Biochemist: An arginine stands out at this site, on a strand just past a loop glycine, in a patch rich in positive charge. The target is a YlxR family protein from an unclassified Quinella, and the binder is a 67-residue minibinder.

Target: MSKPINMRRCIVCRQVKHKSELLRVVKTADNFSLDLTGKQDGRGAYVCKSQDCVASLMKRRNLDKVFKTKLPDKLYDMIKEQVHM

Starting binder: PKSYSELSIEELIEKVAPSIEEDIDDLIKNDGIPFSEEMVYDVVQNWVPDEKINEVVAYFLEKYRRQ

A model of the two together, with the target as the first chain:
């Protein structure tokens, strides 16, 4: 069986996990946002809801490579707040 | 404007295909990842609602098979 539809790959650790274990960042036309519903249309990127993955994300800025631009520091701060680092 | 879930599969593909092709090409060229069904699923899953994934993947697998 191929990867189940509700599983996604974390951009940091590269492990496949159920969407409920991941934070979704979405790029819409001109904006990036933390998509807490999981239902916003746009290009998604997923990061584990874990202190280890979020700490690594903050250091490496993996989202910038995924989206091919520098994302706002405020967005990274919002992600950090979701896991209470 | 219609959500991705409300679009026909043809309308959705027209909307996202250029972006998906760019992501596939980038993986091949810049990350050295070979084309595969798994890679197509990974890319498509980032762009479309869950219920559209299989049809959009099938579109790209057929398109790249003809190359």

How do they meet?

Structural biologist: That arginine is the target's R43, which meets binder helices 1 and 2, while binder helices 2 and 3 contact the target's N-terminal stretch. Nothing here is measured in a lab: the structures are predicted, and each effect is judged by a computed score.

Biochemist: What do the binder edits D26H and D42L do?

Structural biologist: D26 forms a salt bridge with target K68, and D42 with target K3 and R9. The variant comes out far behind the start in the prediction. H26 has no stable partner and L42 only grazes R9. Removing acids that face basic residues probably hurts, though their shares cannot be separated.

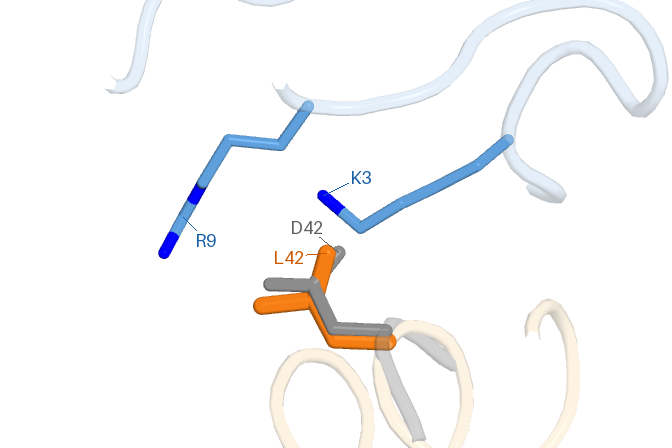
Binder edit D42L near target K3 and R9, with the old side chain gray, the new one orange and target residues blue. Only one of the repeated predictions is pictured each time, with dashes for its possible hydrogen bonds; the text follows the consensus of the predictions, so the two can differ.

Biochemist: How about E22N with D50P?

Structural biologist: E22 pairs with target K68, while D50, in helix 3, rests on target I5 and bridges to R8 and K19. By the score, this is far inferior. N22 hardly reaches K68, and P50 keeps only I5, so the lost charge pairs are a likely cause.

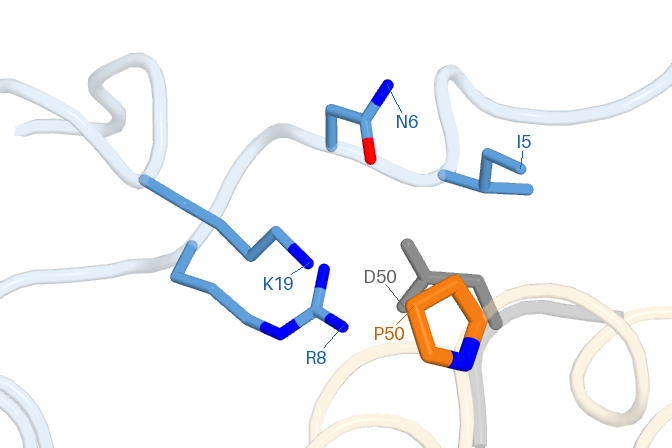
D50P beside target I5, N6, R8 and K19.

Biochemist: And Y4H, Q45H and D50N together?

Structural biologist: Y4, in a loop, lies against target D41 and hydrogen-bonds to it through its own backbone. Q45 hydrogen-bonds to target K3, M7 and R8, and D50 has its salt bridges. The prediction puts this variant far behind. It yields no reliable pose, so contacts cannot explain why.

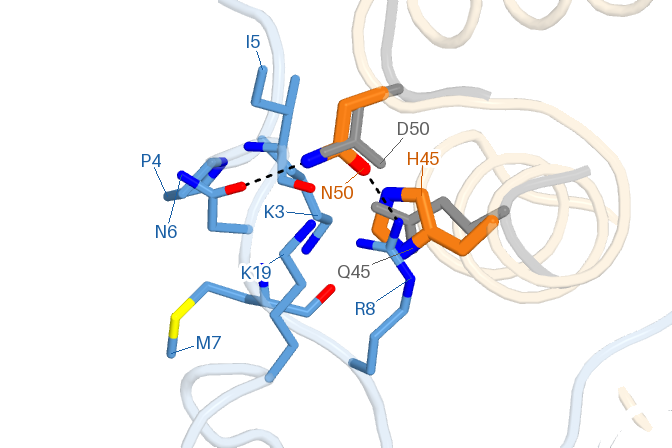
Q45H and D50N with target K3 through R8, and K19.

Biochemist: What about the conservative pair E38Q and D50E?

Structural biologist: E38 pairs with target R9, and D50 with target R8 and K19. The result is inferior by the score. E50 keeps the aspartate's contacts, whereas Q38 merely brushes target K3 and R9. The lost charge may be responsible, or the longer acid may fit less well.

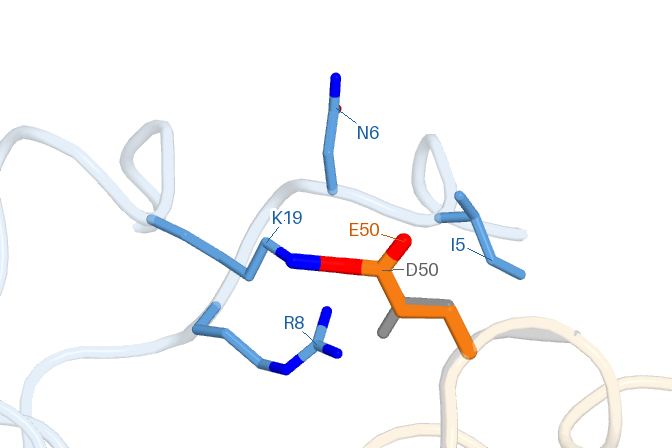
D50E beside target I5, N6, R8 and K19.

Biochemist: What happens with D26T and N46F?

Structural biologist: D26 pairs with target K68. N46, in helix 2, leans on target R43 and shares a backbone-to-backbone hydrogen bond with target G44. This comes out far behind in the prediction, with no dependable pose. A ring might crowd the target strand, but that is conjecture.

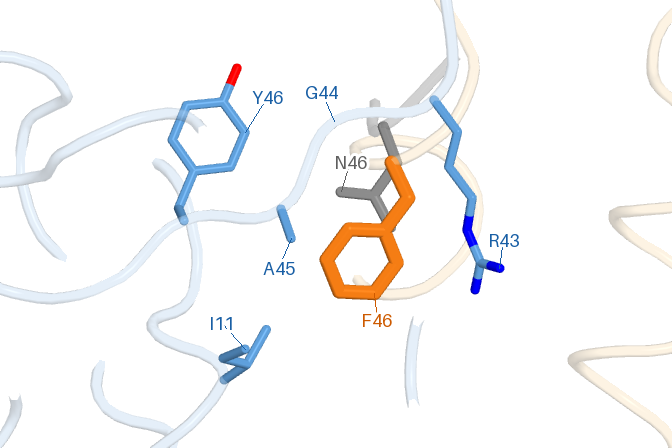
N46F with target I11 and R43 through Y46.

Biochemist: And Y4W with D42E?

Structural biologist: Y4 sits on target D41, and binder D42 bridges to target K3 and R9. The variant is superior by the score and becomes the best design so far. W4 keeps the D41 contacts and also covers target G42. E42 keeps both bridges and lies against R9, which binder E38 releases. A broader ring and a longer acid plausibly add contact surface, but neither is tested alone.

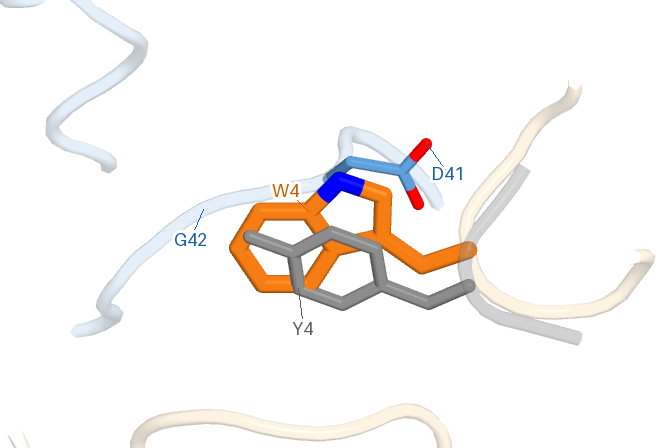
Y4W beside target D41 and G42.

Biochemist: What if W4Y and E42D undo those edits, alongside D23E?

Structural biologist: W4 and E42 have the contacts just described, and D23 bridges to target R43 and K68. The prediction is about level, so the best design so far stays. E23 holds only R43 and the G42 contact goes, but binder E38 regains R9, and binder E37 and Y41 reach target M1. These gains may offset the losses.

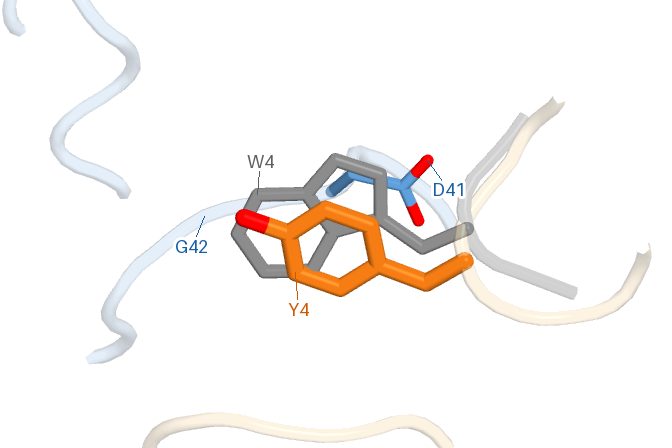
W4Y beside target D41 and G42.

Biochemist: How do S3K and W47D fare?

Structural biologist: S3 just skims target D41, and W47 rests against target R43. The pair comes out behind in the prediction. The new lysine bridges to D41 and D47 still touches R43, though binder N46 no longer does. Perhaps a broad ring suits arginine's flat guanidinium group better than a small acid.

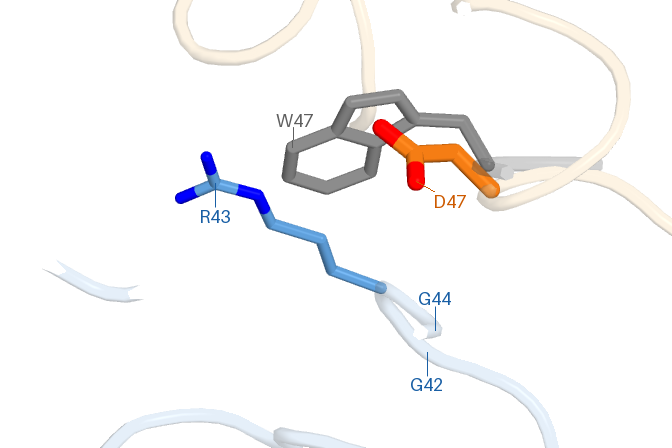
W47D with target G42, R43 and G44.

Biochemist: What about Q45G and I53T?

Structural biologist: Q45 now hydrogen-bonds to target K3 and the backbone of I5 and M7, and lies along R8. I53 touches target I5. By the score, the variant is inferior. G45 makes only a backbone hydrogen bond to R8, T53 still meets I5, and binder D23 loses target K68. The missing glutamine network is the likeliest cost.

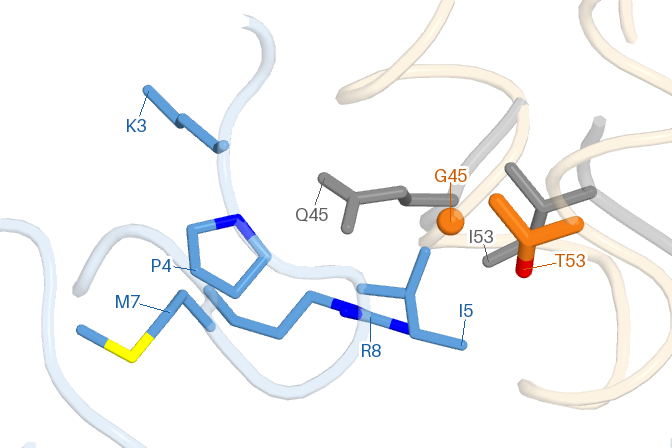
Q45G and I53T with target K3, P4, I5, M7 and R8.

Biochemist: And E14K, N54H and E55A?

Structural biologist: E14 is in helix 1, the others are in helix 3, and none has a lasting target contact. This variant comes out ahead in the prediction, and all three edits carry forward. Only H54 reaches the target, faintly, at I5. Binder Q45 gains a backbone hydrogen bond to target R8, while binder N46 leaves target R43. These small shifts don't clearly explain the gain.

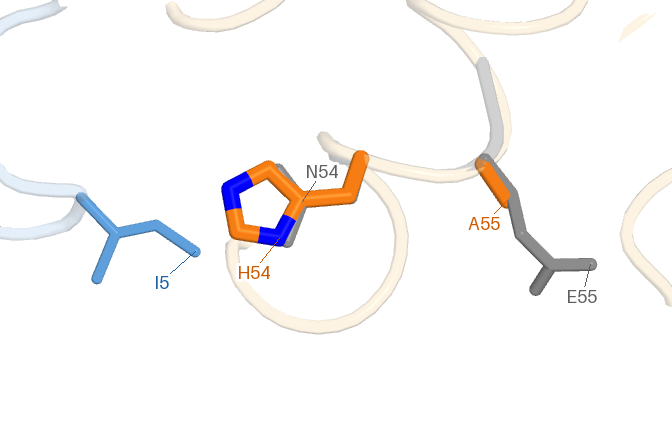
N54H and E55A with target I5.

Biochemist: What do D26A and E42K do?

Structural biologist: D26 pairs with target K68, and E42 with target K3 and R9. The outcome is far inferior by the score. A26 loses its partner, K42 puts positive charge beside R9, and binder Y41 and Q45 lose hydrogen bonds to the target backbone. Repulsion probably compounds the loss of salt bridges.

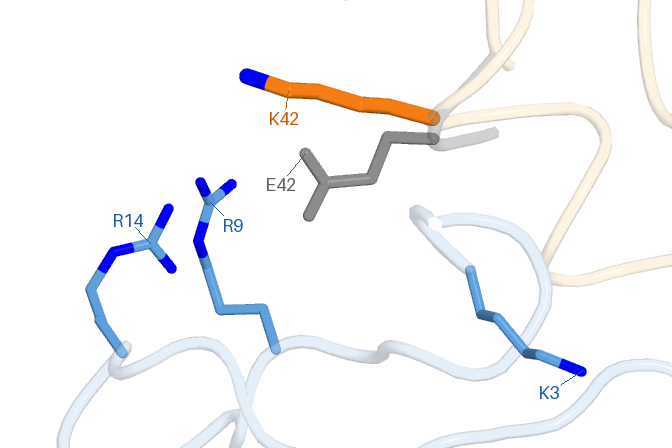
E42K with target K3, R9 and R14.

Biochemist: How about S3M, D23W and I53L?

Structural biologist: S3 grazes target D41, D23 bridges to target R43, and I53 touches target I5. In the prediction, this falls far behind. M3 and L53 keep similar contacts, but W23 lies on R43 without a charge pair, and binder Y41 and Q45 lose bonds to the target backbone. I suspect D23W, though it isn't isolated.

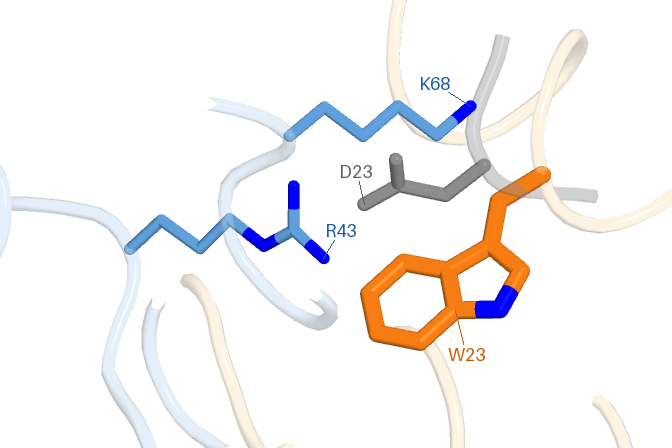
D23W beside target R43 and K68.

Biochemist: And F35L with V57T?

Structural biologist: Neither F35, in a loop, nor V57, in helix 3, consistently touches the target. The variant is superior by the score and becomes the best design so far. The new residues make no steady contact either, so the interface offers no explanation. An effect on the binder's own fold is possible.

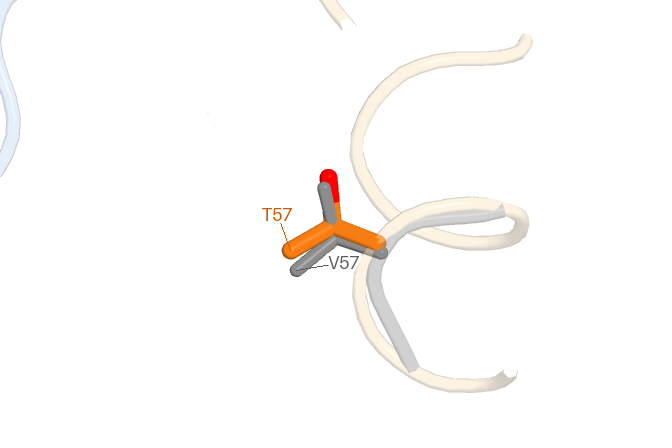
V57T, with no target residue near enough to draw.

Biochemist: What happens with E22A, Y41M and W47Y?

Structural biologist: E22 brushes target K68. Binder Y41 covers target S2 and K3 and hydrogen-bonds to the K3 backbone, and W47 lies on target R43. This comes out far behind in the prediction. A22 loses touch, Y47 retains R43, and M41 shifts to target I5. Binder E42 and Q45 stop pressing against K3, and binder D23 loses K68. A looser hold around K3 may explain much of it.

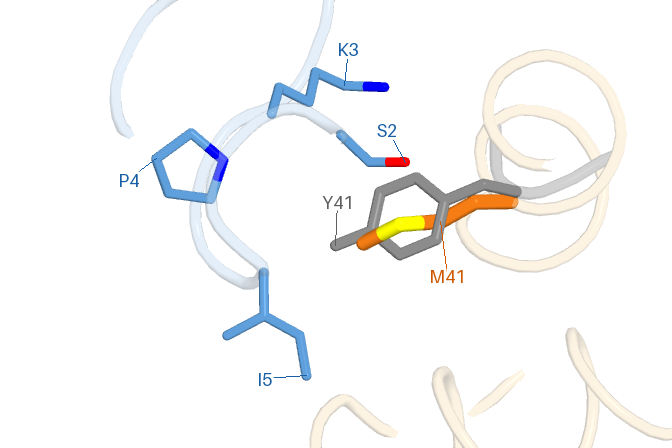
Y41M with target S2, K3, P4 and I5.

Biochemist: What about E42Q, Q45L and D50N?

Structural biologist: E42 bridges to target K3 and R9, Q45 bonds along the target's N-terminal stretch, and D50 bridges to target R8 and K19. The score marks this as far inferior. Q42 scarcely meets R9, L45 only rests on R8, and N50 swaps its salt bridges for hydrogen bonds to target N6, R8 and K19. Similar size apparently cannot stand in for the charges and the amide at 45.

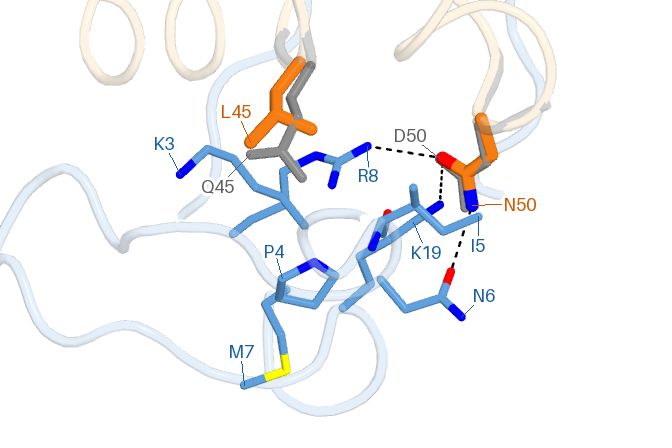
Q45L and D50N with target K3 through R8, and K19.

Biochemist: And D23E with N46D?

Structural biologist: D23 bridges to target R43 and K68, and N46 has its backbone bond with target G44. The variant roughly ties by the score and is not kept. D46 preserves that bond and adds bridges to target R8 and R43, while E23 gives up K68. The changes may cancel, or each may matter little.

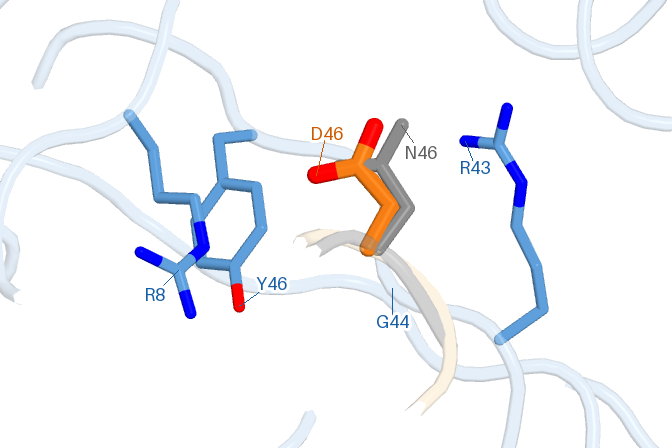
N46D with target R8, R43, G44 and Y46.

Biochemist: How does N46D do with W4Y and Y41F?

Structural biologist: N46 bonds to target G44, W4 covers target D41 and G42, and binder Y41 touches target S2 and bonds to the K3 backbone. The combination comes out behind in the prediction. D46 bridges to target R43, but Y4 loses G42, and F41 touches target M1 and K3 without the hydrogen bond. The missing hydroxyl or the smaller ring at 4 could be responsible.

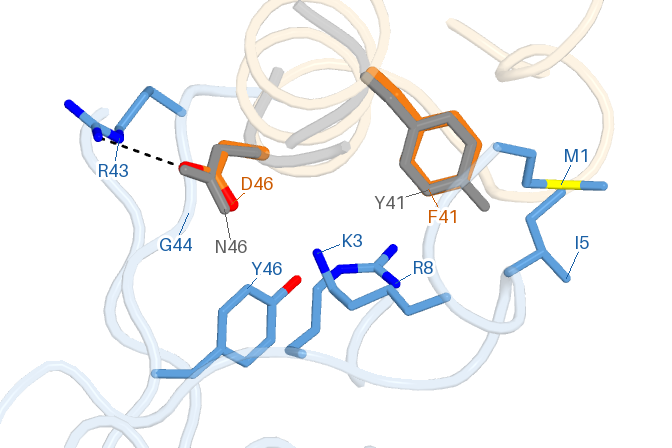
N46D and Y41F with target residues including M1, K3, R43 and G44.

Biochemist: Which design is best overall?

Structural biologist: The one carrying Y4W, E14K, F35L, D42E, N54H, E55A and V57T. It is far superior to the start by the score, and its interface is confidently predicted.

Final binder: PKSWSELSIEELIKKVAPSIEEDIDDLIKNDGIPLSEEMVYEVVQNWVPDEKIHAVTAYFLEKYRRQ

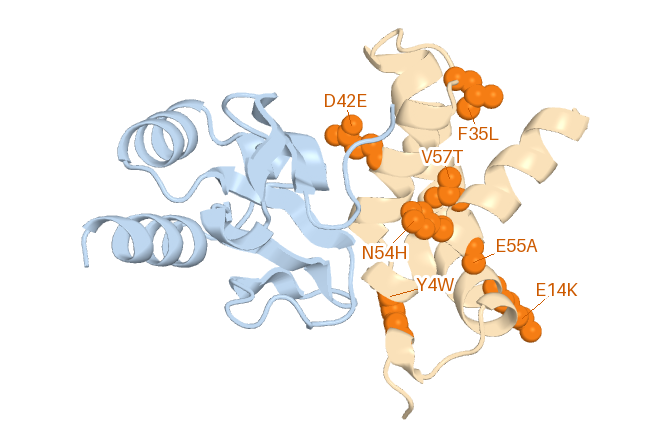
The whole final complex, with the target pale blue, the binder pale orange and side chains that differ from the start as orange spheres.

Biochemist: So what does this target want from a binder?

Structural biologist: The predictions favor acids facing its basic residues: binder position 23 against target R43 and K68, 26 against K68, 42 against K3 and R9, and 50 against R8 and K19. Either acid appears workable at 23 and 42, while aspartate is the supported choice at 50.

They also favor tyrosine at binder 41 and glutamine at 45, both hydrogen-bonding to the target's N-terminal backbone. Binder 46 bonds to target G44 through its backbone, as either asparagine or aspartate. Packing comes from an aromatic ring at 4 on the target's D41 loop, tryptophan at 47 on target R43, and isoleucine at 53 on target I5.

The predictions disfavor neutralizing those acids, placing lysine beside target R9, stripping the hydrogen-bonding groups from binder 41 or 45, and putting bulky rings at 23 or 46. Because the edits always come in groups, each of these preferences is an inference.